Substitutions in a 78-residue minibinder for a Smr domain-containing protein

The target is the Smr domain-containing protein from Chitinophagaceae bacterium; the sequence shown may be one domain of it.

Target sequence: MMLYKAEEARDKMEAPLHVVDLHIEKLCYNYRGLSNAEIILLQLDTFEKYFHLAWVHHLGTLTVIHGVGKGTLKSEIHRWLKDRPEVRSFENRYHPLYGNGATVIQFAL

Starting binder sequence: EITPDEVLNLFEKLVEEIEKYSDKWTFEEVYMAKQRFLHLLRWAEDLKDDKDFMKRLEEKGFKEKIKEGIEKWEEKNR

Every structure and every binding outcome described here is a calculation, and none has been measured in the laboratory.

1. What happens with isoleucine in place of Arg42, in helix 2 of the binder? Computed binding stays about level, so the starting design remains the parent. In the parent, Arg42 lies against the target's Arg79, and Ile42 still does so, although the modelled pose shifts. Arginine and isoleucine differ greatly in charge, yet both have enough side chain to cover part of Arg79. That shared contact may be why the exchange makes so little difference.

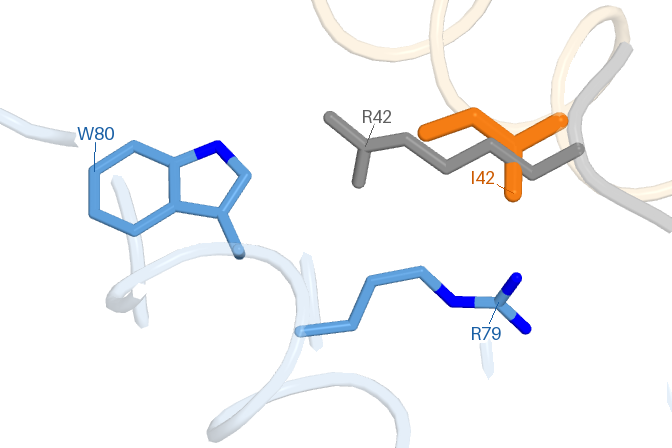
Isoleucine in place of Arg42, with target residues Arg79 and Trp80; the old side chain is gray, the new one orange and the target's residues blue. Throughout, dashed lines are the polar contacts of just the one model drawn; some don't hold up in repeat predictions, and the text doesn't count them.

2. What if glutamate takes the place of Arg42 while asparagine goes in place of Asp46, one helical turn further along helix 2? The pair ranks lower than the parent and is not kept. Glu42 forms a salt bridge with the target's Arg79, but it also sits near Glu76, another negative charge. Asp46 has the same mixed surroundings in the parent, paired with Arg79 and close to Glu76, whereas Asn46 has no lasting contact with the target. Losing the charge at 46 probably gives up useful attraction to Arg79, though the two substitutions are not tested apart.

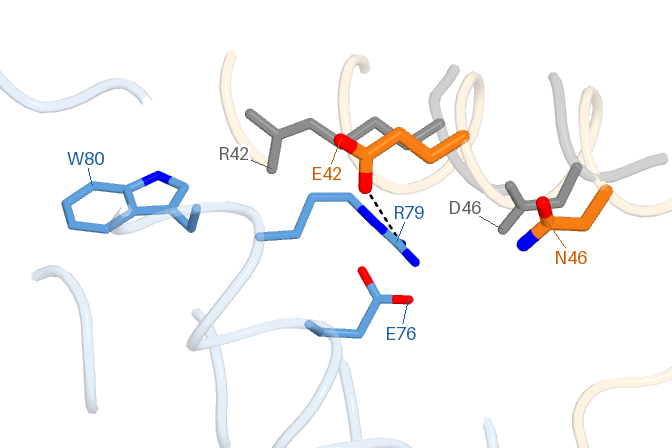
Glutamate in place of Arg42 and asparagine in place of Asp46, with target residues Glu76, Arg79 and Trp80.

3. Can glutamine in place of Glu6, in helix 1, be combined with tyrosine in place of Phe27, in helix 2? It can, with no real change in computed binding, and the parent stays as it is. Glu6 touches the target's Ser35 and Ala37, and its side chain hydrogen-bonds to the backbone of Asn36. Gln6 keeps only Ser35. The pose moves, and the binder's Ile2 loses its contact with Ile40. Residue 27 has no steady target contact in either form. The contacts do not explain why these losses cost so little.

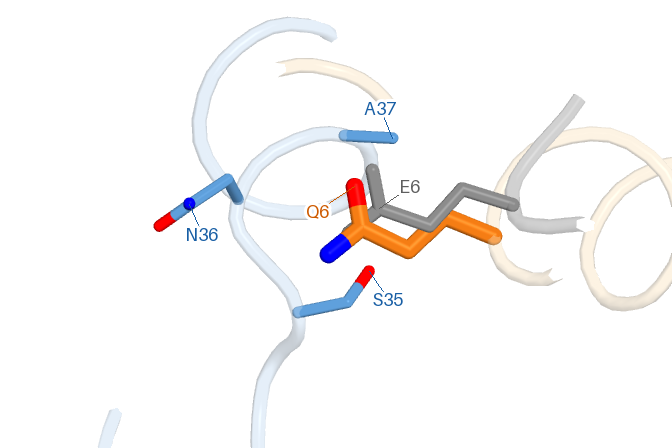
Glutamine in place of Glu6, with target residues Ser35, Asn36 and Ala37.

4. How does the binder respond to aspartate in place of Phe27 and glutamine in place of Leu40, both in helix 2? Computed binding goes up, and both substitutions are carried into the new parent. Neither original side chain has a steady contact with the target. Asp27 gains none, and Gln40 only grazes Leu41, so the contacts say little about the cause. One possibility is that polar side chains suit these positions better than greasy ones that have no firm partner on the target. The step does not show which substitution matters more.

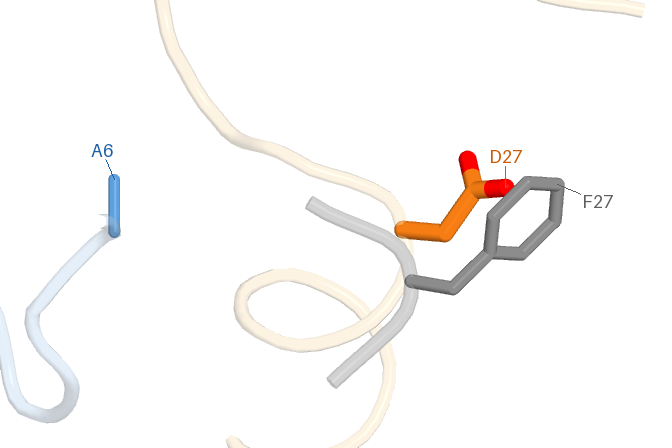
Aspartate in place of Phe27, with target residue Ala6.

5. What follows from three substitutions in helix 1: threonine in place of Glu6, asparagine in place of Lys13 and lysine in place of Tyr21? The triple ranks far lower, and the parent is retained. In that parent, Glu6 touches Ser35 and Ala37 and hydrogen-bonds to the backbone of Asn36, Lys13 forms a salt bridge with Glu38, and Tyr21 rests on Met2. For the variant, the model cannot settle on a reliable placement, so no new contacts can be read. Asparagine has no charge to offer Glu38, which may be part of the problem, but the three effects cannot be separated.

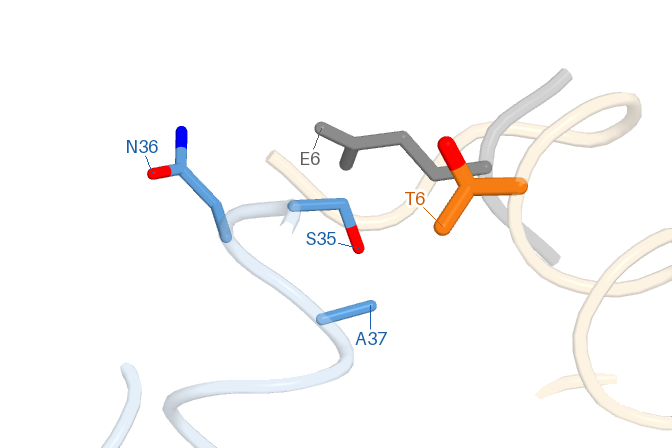
Threonine in place of Glu6, with target residues Ser35, Asn36 and Ala37.

6. Does a milder exchange at 13 fare differently, with arginine in place of Lys13, lysine again in place of Tyr21, and glutamine in place of Glu28 in helix 2? This set also ranks lower, though by a smaller margin, and it is dropped. Arg13 keeps the salt bridge with the target's Glu38 but not the closer packing against it. Lys21 no longer meets Met2, where Tyr21 did, and Gln28 loses a faint touch on Ala9. A charged lysine is a poorer match than tyrosine for greasy Met2, which may contribute. No single substitution can be blamed.

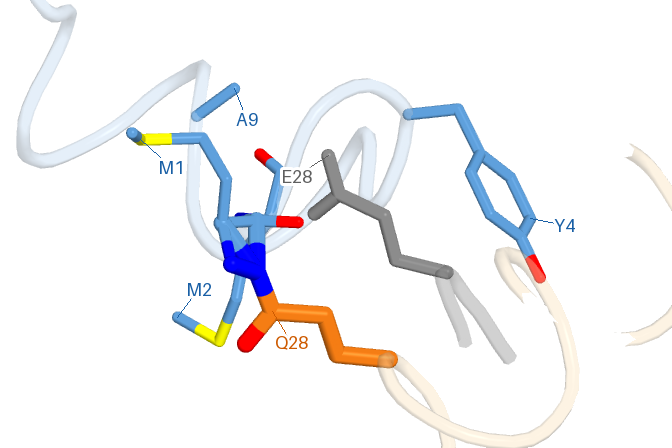
Glutamine in place of Glu28, with target residues Met1, Met2, Tyr4 and Ala9.

7. What do tyrosine in place of Glu6, glutamate in place of Lys13 and aspartate in place of Glu28 do together? Computed binding goes down sharply, and the parent is unchanged. The variant has no dependable modelled pose, so only the parent's contacts can guide the reading: Glu6 at Ser35, Ala37 and the backbone of Asn36, Lys13 paired with Glu38, and Glu28 just reaching Ala9. Glu13 would set a negative charge toward the target's negative Glu38, a likely source of repulsion. Tyr6 and Asp28 change at the same time, so their shares remain unknown.

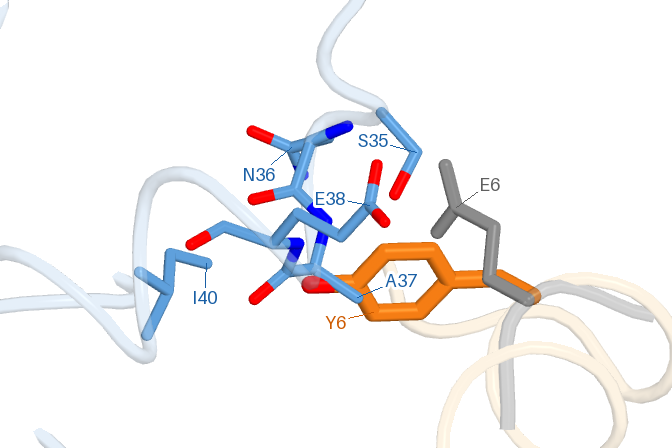
Tyrosine in place of Glu6, laid onto the earlier design's pose, with target residues Ser35, Asn36, Ala37, Glu38 and Ile40.

8. Can methionine in place of Ile2, in the opening loop, work with leucine in place of Met32 and phenylalanine in place of Gln35, both in helix 2? The combination ranks far lower and is set aside. Ile2 covers the target's Ala37, Ile40 and Thr72 in the parent, Met32 lies against Asp45, and Gln35 makes light contact with Glu48 and Trp80. The variant's placement is too uncertain to show what replaces them. Phe35 would bring a nonpolar ring toward charged Glu48, which is perhaps unfavorable, but the result belongs to all three substitutions.

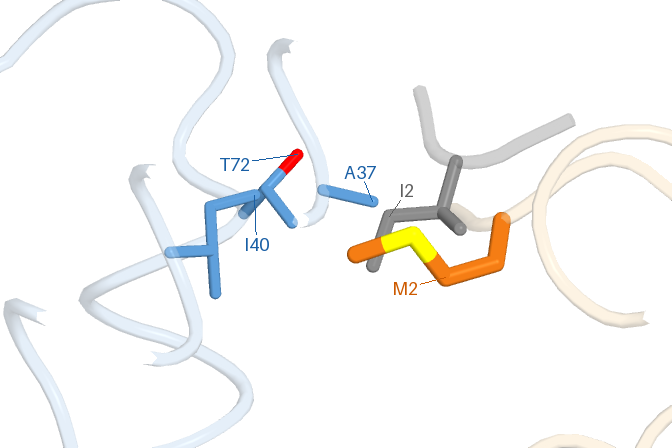
Methionine in place of Ile2, with target residues Ala37, Ile40 and Thr72.

9. What is the effect of glutamine in place of Glu17, in helix 1, with aspartate in place of Met32 and histidine in place of Gln40, both in helix 2? Computed binding goes down, and none of the three is kept. Glu17 touches Met2 and hydrogen-bonds through its side chain to that residue's backbone; Gln17 keeps neither contact. Met32 rests on the target's Asp45, while Asp32 has no steady partner, plausibly because two negative charges repel. His40 packs more firmly on Leu41 than Gln40 does, and the binder's Trp43 gains Leu44. Those gains do not make up for the rest of the set.

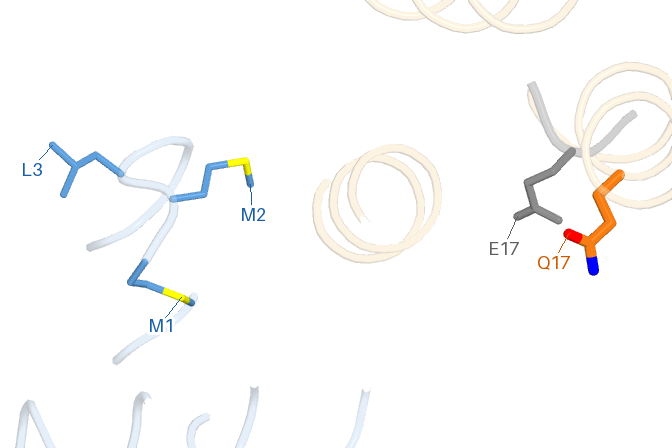
Glutamine in place of Glu17, with target residues Met1, Met2 and Leu3.

10. What does arginine in place of Glu29, in helix 2, change by itself? Computed binding goes up, and Arg29 joins the parent. Glu29 only skims the target's Met2 and Ala6, whereas Arg29 lies against Tyr4. Arginine's longer side chain can cover more of an aromatic residue, which probably accounts for some of the gain. Because this is the step's only substitution, the improvement can be assigned to it.

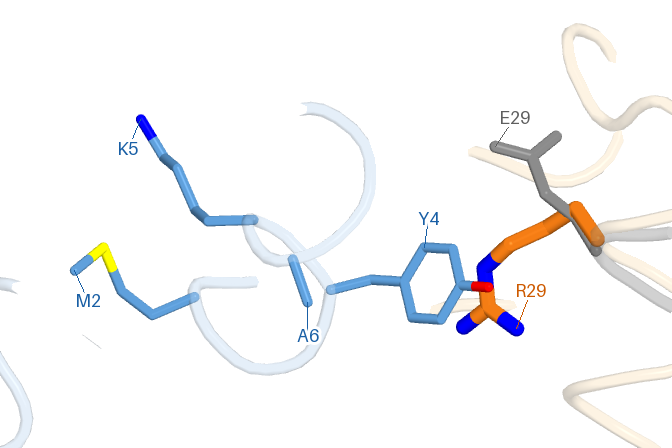
Arginine in place of Glu29, with target residues Met2, Tyr4, Lys5 and Ala6.

11. How much depends on Arg36, in helix 2, when leucine is put in place of Arg36 and nothing else changes? A great deal, it seems: the variant ranks far lower, and the parent keeps its arginine. Arg36 packs on the target's Leu41 and forms a salt bridge with Asp45. Leucine could still suit a greasy neighbor, but it has no charge for Asp45, and the model finds no reliable pose for it. Loss of that charge pairing is the likeliest reason.

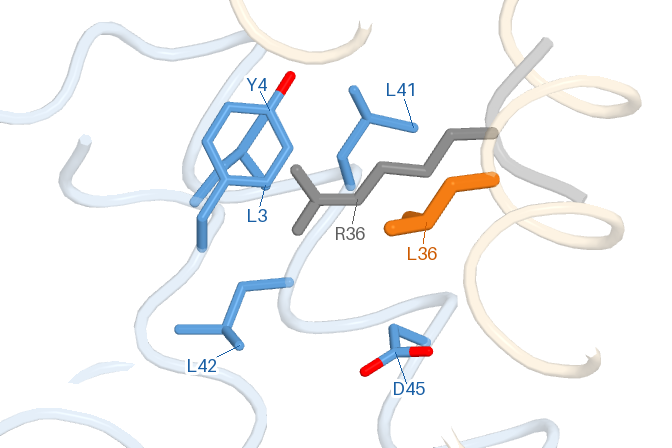
Leucine in place of Arg36, with target residues Leu3, Tyr4, Leu41, Leu42 and Asp45.

12. What happens when methionine goes in place of His39 and asparagine in place of Trp43, both in helix 2? Computed binding falls a long way, and the parent stands. His39 touches Leu41 and Leu44 and hydrogen-bonds to Glu48. Trp43 covers Ile40, Leu41 and Glu76, and also hydrogen-bonds to Glu76. With no trustworthy pose for the variant, the new contacts are unknown. Asparagine is much smaller and more polar than tryptophan, so it probably covers the greasy residues poorly, but His39 changes too and the damage cannot be divided.

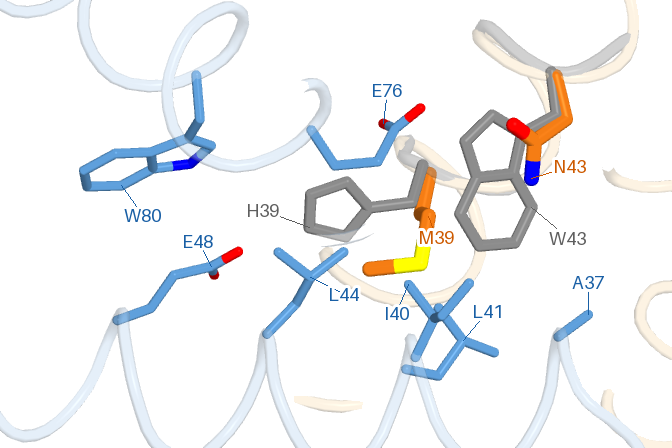
Methionine in place of His39 and asparagine in place of Trp43, laid onto the earlier design's pose, with target residues Ala37, Ile40, Leu41, Leu44, Glu48, Glu76 and Trp80.

13. Does aspartate in place of Glu1, at the start of the binder, make a difference? Hardly any: computed binding is about even, and Glu1 stays in the parent. Glu1 has only loose contact with the target's Asn36, Lys70 and Thr72. Asp1 appears better connected, with a salt bridge to Lys70 and hydrogen bonds from its own backbone to Asn36 and Thr72. Both residues carry the same negative charge, which may be why the exchange is nearly neutral. The contacts alone would suggest a gain that does not appear.

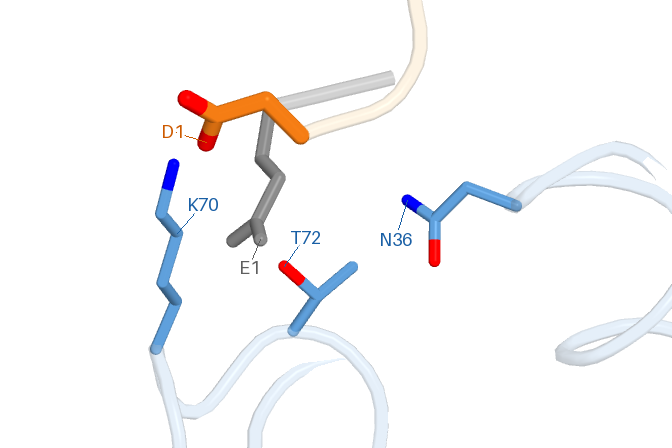
Aspartate in place of Glu1, with target residues Asn36, Lys70 and Thr72.

14. What about methionine in place of Glu28, in helix 2, as the sole substitution? It ranks far lower, and the parent keeps Glu28. Glu28 has no steady target contact, while Met28 packs on Tyr4, so a simple tally of contacts points the wrong way. The interface offers no clear explanation for the size of the drop. What the step does show is that a new greasy contact need not improve the prediction.

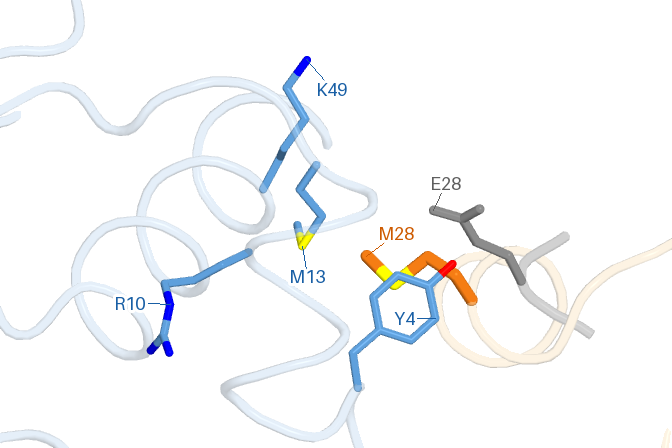
Methionine in place of Glu28, with target residues Tyr4, Arg10, Met13 and Lys49.

15. What comes of glutamine in place of Glu6 and valine in place of Leu10, both in helix 1, with phenylalanine in place of Tyr31 in helix 2? Computed binding goes up, and all three enter the parent. Gln6 stays on Ser35, and its side chain hydrogen-bonds to the backbone of Ala37 instead of Asn36. Val10 keeps Leu10's contacts with Ala37 and Leu41, while residue 31 has no steady contact before or after. Elsewhere, Gln35 now packs on Glu48 and hydrogen-bonds to Trp80, and His39 exchanges Leu41 for Trp80. The firmer hold around Trp80 may help, but the gain belongs to the set.

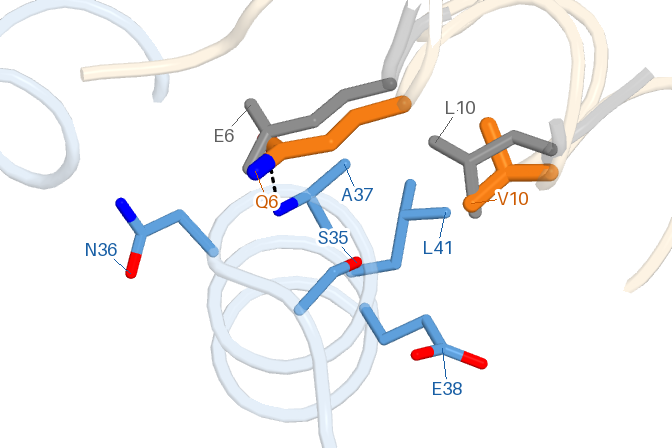
Glutamine in place of Glu6 and valine in place of Leu10, with target residues Ser35, Asn36, Ala37, Glu38 and Leu41.

16. Can helix 2 accept proline in place of Asp27 together with glutamate in place of Gln35? The pair ranks far lower, and the parent is kept. Asp27 now rests on the target's Met2, and Gln35 packs on Glu48 while hydrogen-bonding to Trp80. The variant yields no dependable pose. Glu35 would place a negative charge beside negative Glu48, a probable cause of trouble. Since proline is also generally a poor fit within a helix, the step cannot settle which substitution does the harm.

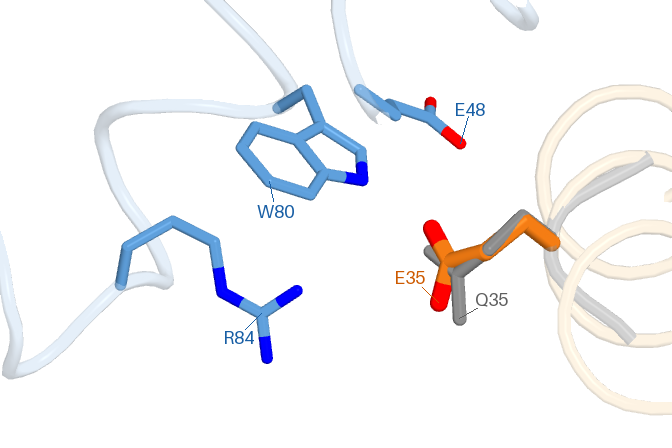
Glutamate in place of Gln35, laid onto the earlier design's pose, with target residues Glu48, Trp80 and Arg84.

17. What if threonine goes in place of Gln35 and arginine in place of Trp43? Computed binding drops steeply, and neither substitution is adopted. The parent's Gln35 holds Glu48 and Trp80, while Trp43 covers Ala37, Ile40, Leu41 and Glu76 and hydrogen-bonds to Glu76. The model gives the variant no clear position on the target. Arginine could attract Glu76, but its charge is likely a poor match for the greasy residues under Trp43. Thr35 may contribute as well.

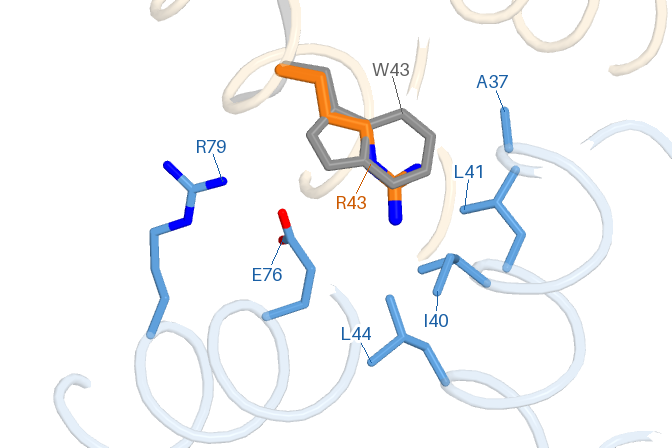
Arginine in place of Trp43, laid onto the earlier design's pose, with target residues Ala37, Ile40, Leu41, Leu44, Glu76 and Arg79.

18. Is a greasy side chain enough at 43, with methionine in place of Trp43 and glutamate in place of Asn77 in helix 4? Not in this pairing, which ranks far lower and leaves the parent unchanged. Trp43 has the same broad contacts as before, including its hydrogen bond to Glu76, while Asn77 has no steady contact with the target. No reliable pose emerges for the variant. Methionine is greasy but lacks tryptophan's broad aromatic ring, which may be why it falls short. Position 43 is the likelier source, though Glu77 is not tested separately.

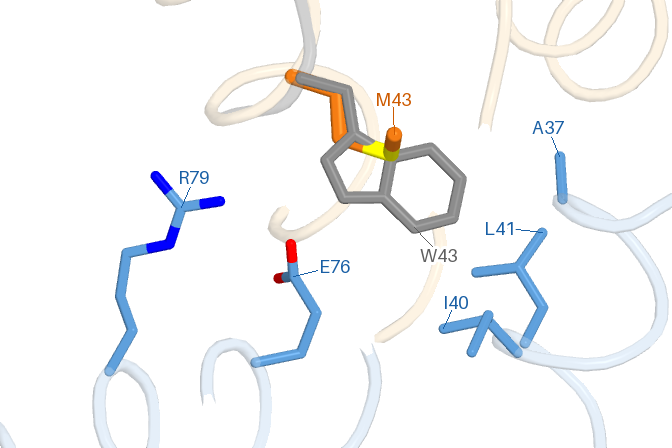
Methionine in place of Trp43, laid onto the earlier design's pose, with target residues Ala37, Ile40, Leu41, Glu76 and Arg79.

Which design ends up best? It is the parent formed at step 15, which ranks far higher than the starting design and has a confident predicted interface. It carries Gln6, Val10, Asp27, Arg29, Phe31 and Gln40.

Final binder sequence: EITPDQVLNVFEKLVEEIEKYSDKWTDERVFMAKQRFLHQLRWAEDLKDDKDFMKRLEEKGFKEKIKEGIEKWEEKNR

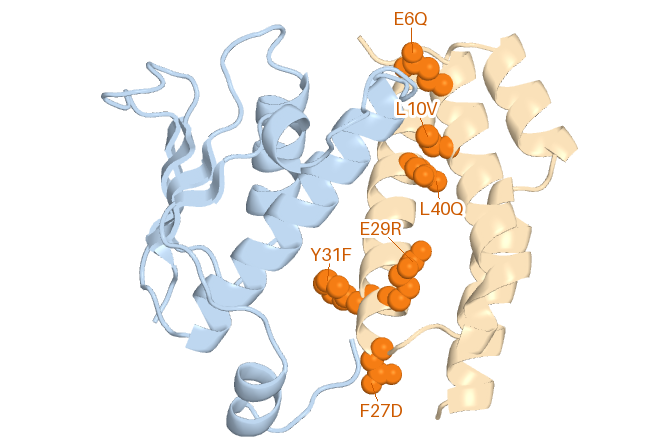
The whole final complex, with the target pale blue, the binder pale orange and the side chains that differ from the start shown as orange spheres.

What does this target want from a binder? The predictions favor a helix 2 that offers a broad aromatic side chain, a positive charge and polar groups in the right places. Trp43 covers the greasy patch of Ala37, Ile40 and Leu41 and also bonds to Glu76; asparagine, arginine and methionine there all appear in sets that rank far lower. Arg36 pairs with Asp45, and its replacement by leucine is costly on its own. Gln35 and His39 serve Glu48 and Trp80, and every set that alters either one ranks far lower, although always with other changes present.

In helix 1, a positive charge at 13 suits Glu38. Neutral or negative replacements occur only in sets that do much worse, and arginine keeps the salt bridge but sits in a set that still loses ground. Glutamine at 6 and valine at 10 are compatible with the best prediction, without proof that either drives it. Arg29, against Tyr4, is the one gain tied to a single substitution.

Some places are more forgiving: isoleucine at 42 and aspartate at 1 leave the ranking about level. The predictions advise against methionine at 28, despite its added contact. They also give reason for caution about negative charge facing Glu38, Asp45 or Glu48, though each such case comes with other substitutions.